Substitutions in a nanobody against a TfoX C-terminal domain-containing protein

The target is a bacterial TfoX C-terminal domain-containing protein.

Target sequence: MRNIGPVSRRWLAEVDVYDLADLKQVGVIGTYRMVCAVKGKKVSLNLLWALEGALQEIDCRDLSPECKAELKQLL

Starting nanobody, numbered sequentially rather than by an antibody scheme: EVQLVESGGGLVQPGRSLTLSCAASGFLVRLHVMGWYRQAPGKQRELVAAILDGAIFYADSVKGRFTISRDNAKNSIYLQMNSLRPEDTALYYCAADEPGGGRYQYWGQGTQVTVSS

This is the structural model for those sequences.
């Protein structure tokens, strides 16, 4: 998946998210929250941006401030 | 008022099964990461299983033996524990994550599971 490095890929594997199909099924917010729950802490919002960028198939650095604000409200 | 009430614990022989239940009130289980934790004497509390929608986590020590499930109509979660071992002996807690995610904010009082030969 685009934007997902080795550490994040390992975290996602623990929650059975391996590819875009899994991410679409679970959703970006659900995936982020499950990773936080497994880690026992709120992980960096960079993971949230990376997941949304992966879903949209763009560089997460190209996510708009409006998109990021909306994602934070949905948490 | 948020409340989580666990039940279903007991004393069982190794190799047997138990089903734990957790009934929630004051919030909707479908909107939270719901989890089962356990704490054995002298050990730290550990996450056993967690569920949010279709996403499920199991600790390696229980994979293939334990199953977490959710019933939205009863606002409850369950832990089916098969092939129980003495090392599964612990106080089992139901928990829900905090609003916005991160860490578990709401906890039940726990139900004791004892596996003894």
């Amino acid at each position: 998946m685009r934007n997902i490095g080795p550490v994040s890929r390992r975290w996602l594997a623990e929650v059975d998210v391996y590819d875009l199909a899994d991410l679409k099924q679970v959703g970006v917010i659900g995936t982020y929250r499950m990773v936080c729950a497994v880690k026992g802490k709120k992980v960096s919002l960079n993971l949230l941006w990376a997941l949304e960028g992966a879903l949209q198939e763009i560089d997460c650095r190209d996510l708009s401030p409006e998109c990021k604000a909306e994602l934070k409200q949905l948490l | 008022e948020v409340q989580l009430v666990e039940s279903g614990g007991g004393l069982v022989q190794p190799g047997r099964s138990l089903t734990l239940s957790c009934a929630a009130s004051g919030f909707l289980v479908r909107l939270h990461v719901m989890g089962w934790y356990r704490q054995a004497p002298g050990k730290q509390r550990e996450l056993v299983a967690a569920i949010l929608d279709g996403a499920i986590f199991y600790a390696d020590s229980v994979k293939g033996r334990f199953t977490i499930s959710r019933d939205n109509a009863k606002n409850s979660i369950y832990l089916q524990m098969n092939s129980l071992r003495p090392e599964d002996t612990a106080l089992y807690y139901c928990a829900a994550d905090e609003p916005g995610g991160g860490r578990y904010q709401y906890w039940g009082q726990g139900t004791q599971v004892t596996v003894s030969s």

All structures here are computed, and each change in binding reflects how a prediction model rates the interface, not a measurement.

The first variant alters the binder by G54T in CDR2 and by G101Y and R103V in CDR3, and its predicted grip on the target tightens greatly. G54 and R103 have no stable partners, whereas T54 rests against target Q25 and V103 against target K41. Position 101 trades a faint contact with target R33 for one with K42, and binder L52 gains packing against target M34. The added packing plausibly helps, though the credit cannot be divided. All three substitutions are carried forward.

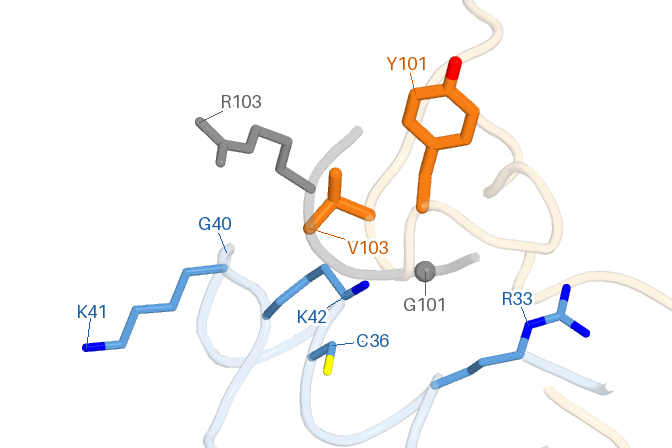
R103V and G101Y near target R33, C36, G40, K41 and K42, with old side chains in gray, new ones in orange and target residues in blue. Only one of the repeated predictions is pictured each time, with dashes for its possible hydrogen bonds; the text goes by what most predictions agree on, which may be fewer bonds.

Against the best design so far, the combination of T54K, D97R and Y101N likely loses heavily on predicted binding. Beforehand, T54 packs against target Q25, Y101 grazes target K42, and D97 in CDR3 forms a salt bridge with target R33. The variant cannot be placed reliably, so its contacts are unknown. Putting a positive charge opposite that arginine is a reasonable suspect, but it is not tested alone.

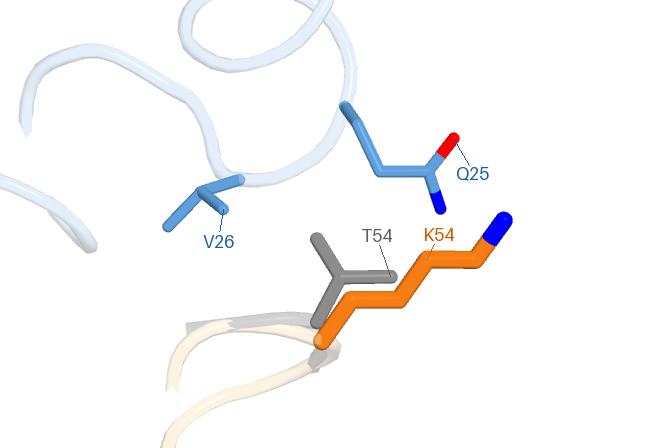
T54K beside target Q25 and V26, with the variant overlaid on the earlier pose.

If V103E is introduced, the predicted verdict is weaker binding. The glutamate lies against target K41, just as the valine does. An acid beside a lysine might seem attractive, and the contacts do not explain the loss. One possibility is that the attraction fails to repay the cost of drawing a charge partly out of water.

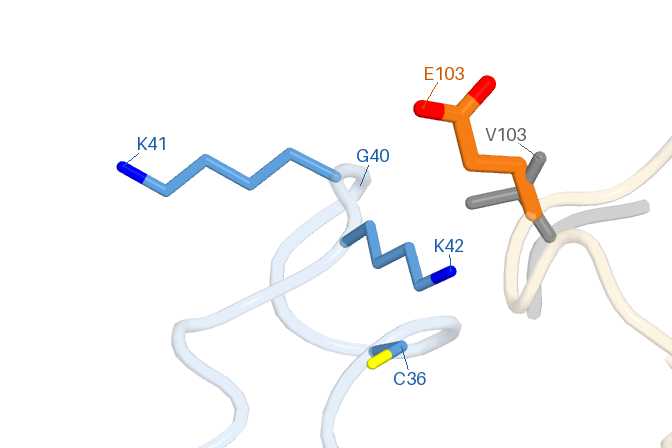
V103E near target C36, G40, K41 and K42.

Changing CDR2 by L52S loosens the modelled grip sharply. Leucine covers target G30 and M34, while serine only brushes M34. Nearby, binder A55 loses its packing against target M34, and binder T54 shifts from target Q25 to V26, packing there and hydrogen bonding to its backbone. A glycine and a methionine make a largely nonpolar patch of helix, which a small polar side chain probably covers poorly.

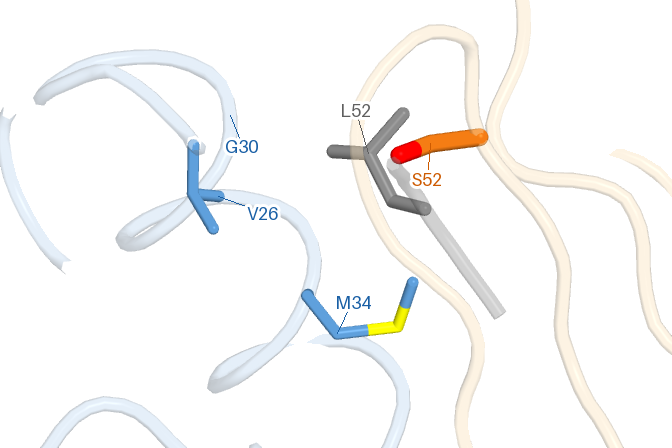
L52S near target V26, G30 and M34.

Compared with the best design so far, F57Y with V103R is expected to win on binding. In CDR2, tyrosine keeps the phenylalanine's contact with target V38 and also reaches target E14. The restored R103 only skims target K41, where valine packs against it. A ring with a polar tip seems well suited to a site between a valine and a glutamate, although neither substitution is isolated. Both are carried forward.

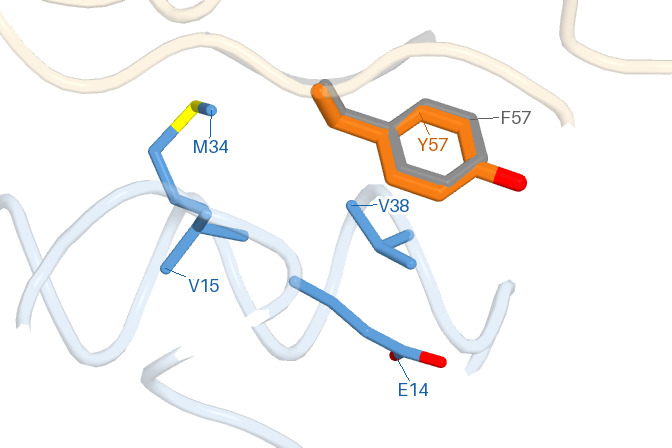
F57Y near target E14, V15, M34 and V38.

With A50F and G102I introduced, the computed verdict is severely impaired binding. A50 in CDR2 lightly touches target M34, and G102 in CDR3 does the same at target C36 and A37. The model finds no dependable arrangement for the variant. Both substitutions add bulk close to the target, so crowding at either site is plausible, as is a loss of the backbone freedom that glycine gives a loop.

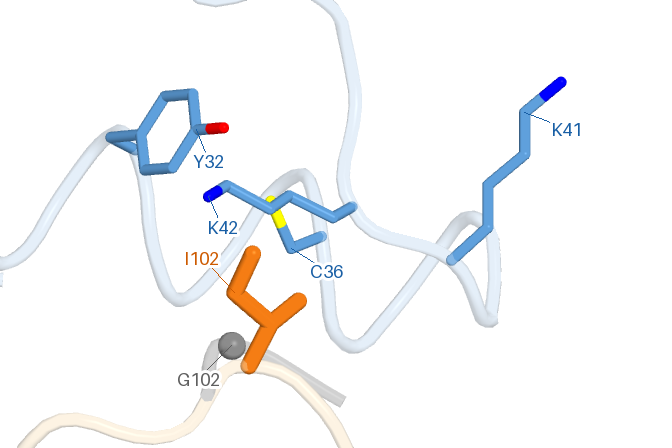
G102I near target Y32, C36, K41 and K42, with the variant overlaid on the earlier pose.

The binder next takes T54G and R103E, and its predicted hold becomes much weaker. Glycine gives up the threonine's packing against target Q25, and neighboring binder D53 loses the hydrogen bond it makes to that glutamine in the best design so far. Position 103 stays in marginal contact with target K41. The lost contacts point toward T54G, but glutamate at 103 is unfavorable in an earlier variant and may contribute.

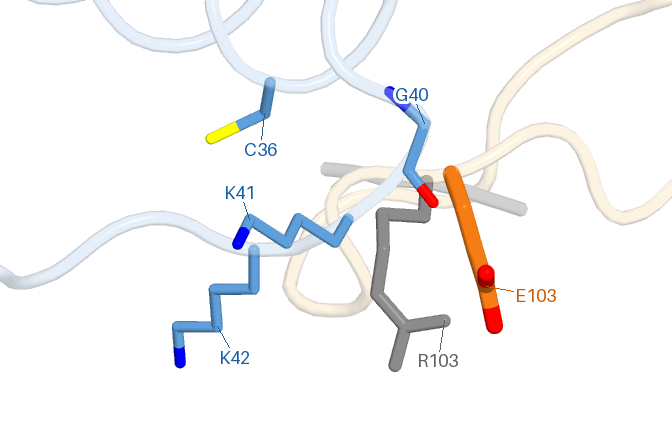
R103E near target C36, G40, K41 and K42.

Set against the best design so far, D53G is predicted to lose on binding by a wide margin. This CDR2 aspartate both hydrogen bonds to target Q25 and packs against it, while glycine makes no lasting contact. A carboxylate is a good acceptor for a glutamine's amide, and this single substitution suggests that the pairing matters. Glycine may also make the loop too flexible.

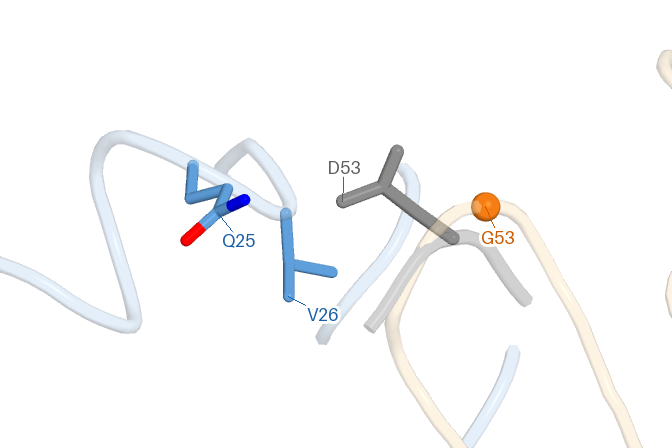
D53G beside target Q25 and V26.

If L31N, P99E and R103S are made together, binding is expected to suffer greatly. In CDR1, the backbone hydrogen bond from L31 to target R33 dwindles to a slight touch. E99, like the proline, only grazes that arginine, and S103 loses the faint contact with target K41. Binder Y101 gains packing and a backbone hydrogen bond with target K42, but binder D97 loses its salt bridge, and binder D53 and T54 lose their hold on target Q25. These losses apparently outweigh the gain, whichever substitution causes them.

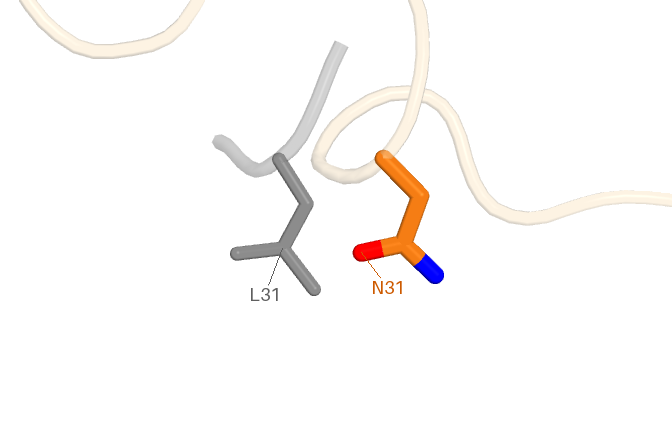
L31N, with no target residue close enough to be drawn.

Altering the binder by Y57D greatly loosens its computed grip. The tyrosine spans target E14 and V38, whereas the aspartate variant has no trustworthy placement. Aspartate removes the ring and would bring a negative charge near the target's glutamate, and either could be costly.

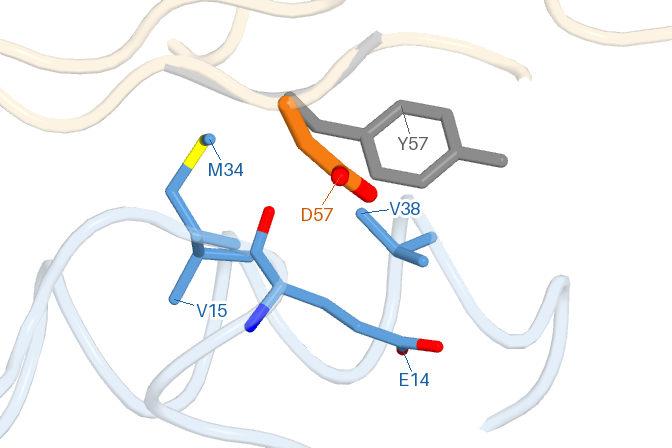
Y57D near target E14, V15, M34 and V38, with the variant overlaid on the earlier pose.

Against the best design so far, a variant with Y57G, G100L and R103Q likely falls far behind in modelled binding. Before the change, Y57 lies against target E14 and V38, G100 in CDR3 shares a backbone hydrogen bond with target L75, and R103 skims target K41. The new complex is too uncertain for contacts to be read. Removal of the ring again fits the outcome, though the CDR3 substitutions may share the blame.

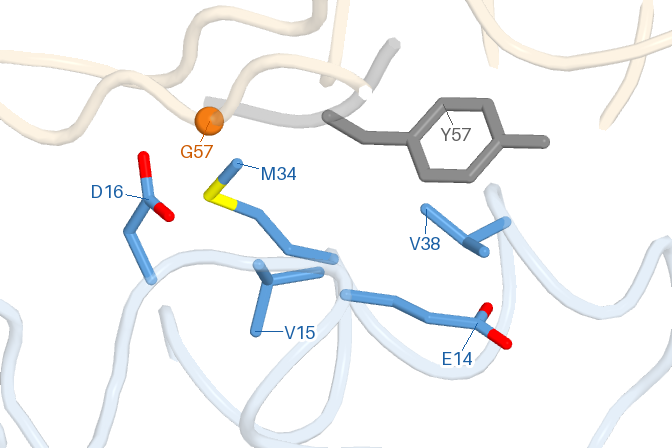
Y57G near target E14, V15, D16, M34 and V38.

If Y57N is introduced alone, the prediction is a large impairment of binding. No reliable pose emerges to show what replaces the tyrosine's packing against target E14 and V38. Asparagine is about the size of aspartate but neutral, so charge repulsion cannot explain both results. The missing aromatic surface is the simpler common cause.

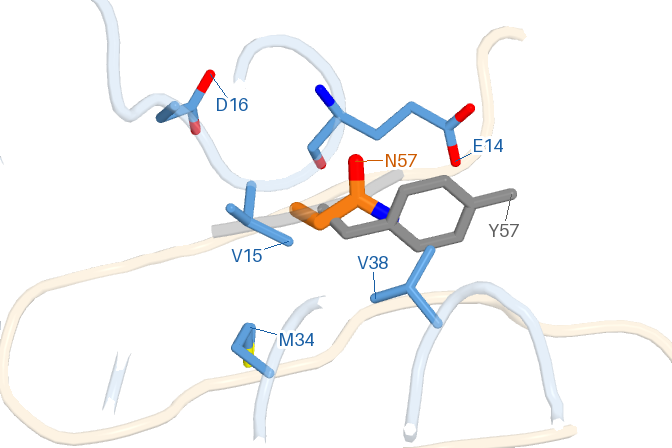
Y57N near target E14, V15, D16, M34 and V38.

The binder is altered by Y104M in CDR3, and its predicted grip tightens. Although Y104 packs against target A37 in the starting design, it has no steady partner in the best design so far. Methionine makes light contact with that alanine, while binder G100 loses its backbone hydrogen bond to target L75. A flexible nonpolar chain may settle more easily here, but the contacts do not clearly explain the gain. Y104M is carried forward.

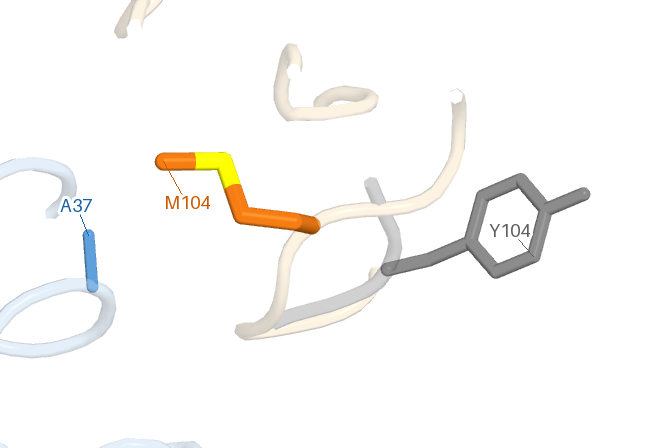
Y104M beside target A37.

Next to the best design so far, I56T in CDR2 likely loses on computed binding. Isoleucine loosely touches target E14, V15, D16 and M34. Threonine forms a hydrogen bond to target D16, but binder A50, which by now packs against target M34, loses that contact. The new bond must compete with water and may be worth less than the nonpolar contact given up.

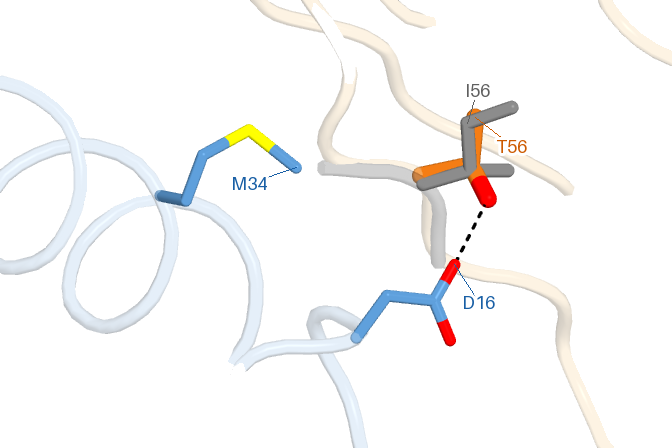
I56T near target D16 and M34.

When H32S, Y57I and M104F are combined, the modelled verdict is much weaker binding. H32 in CDR1 and M104 have only glancing contacts, with target R33 and A37 respectively, while Y57 packs against target E14 and V38. The variant's position on the target is unresolved. The result fits a need for a ring at 57 rather than any hydrophobic group, but the other two substitutions leave that unproven.

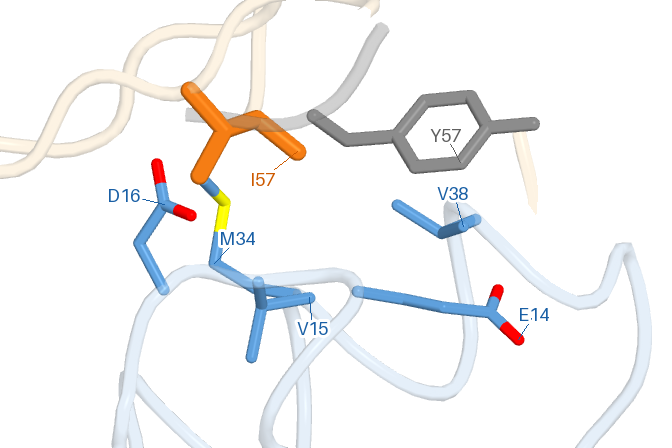
Y57I near target E14, V15, D16, M34 and V38.

Giving the binder V33P, L52I and A55S slackens its predicted grip severely. All three original residues press on target M34, with V33 also meeting target R33, L52 target G30 and A55 target V26. The model cannot dock the variant with confidence. Proline restricts the backbone, isoleucine moves a branch point and serine adds polarity, so any of them could disturb this nonpolar cluster.

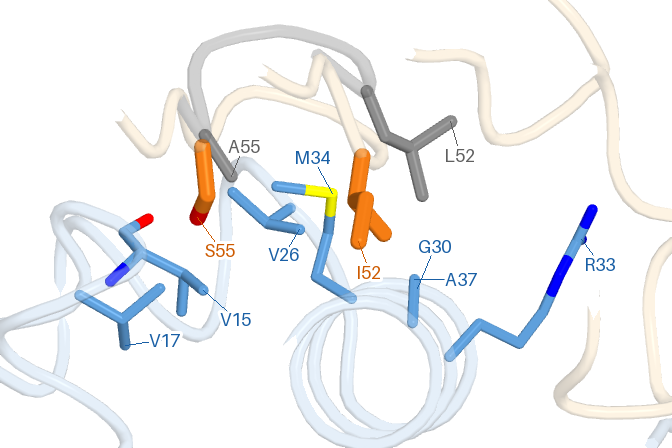
A55S and L52I near target V26, G30, R33 and M34, with the variant overlaid on the earlier pose.

The best design overall is the one reached with Y104M. It differs from the start by G54T, F57Y, G101Y and Y104M, has a confidently modelled interface, and is predicted to bind far better.

Final sequence: EVQLVESGGGLVQPGRSLTLSCAASGFLVRLHVMGWYRQAPGKQRELVAAILDTAIYYADSVKGRFTISRDNAKNSIYLQMNSLRPEDTALYYCAADEPGYGRMQYWGQGTQVTVSS

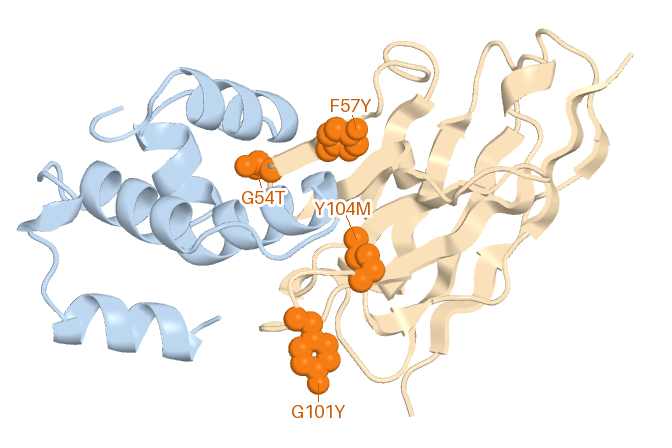
The whole final complex, with the target in pale blue, the binder in pale orange and the side chains that differ from the start as orange spheres.

The predictions favor a binder that covers target V26, G30, M34 and V38 with nonpolar side chains: valine at 33, leucine at 52 and at framework position 47, and small alanines at 50 and 55. They favor an aromatic ring at binder position 57, where tyrosine spans target E14 and V38. Around this core, binder D53 and T54 meet target Q25 with a hydrogen bond and packing, while the acid of D97 and the backbone of L31 hold target R33. At binder position 104, methionine is preferred to tyrosine.

The predictions argue against small polar residues at binder positions 52 and 57, glycine at 53, threonine in place of isoleucine at 56, and glutamate at 103. Bulk at 50 or 102 and a positive charge at 97 also look risky, though each appears only alongside other substitutions. Throughout, preserving the nonpolar cover and the contacts to target Q25 and R33 seems to count for more than adding a hydrogen bond elsewhere.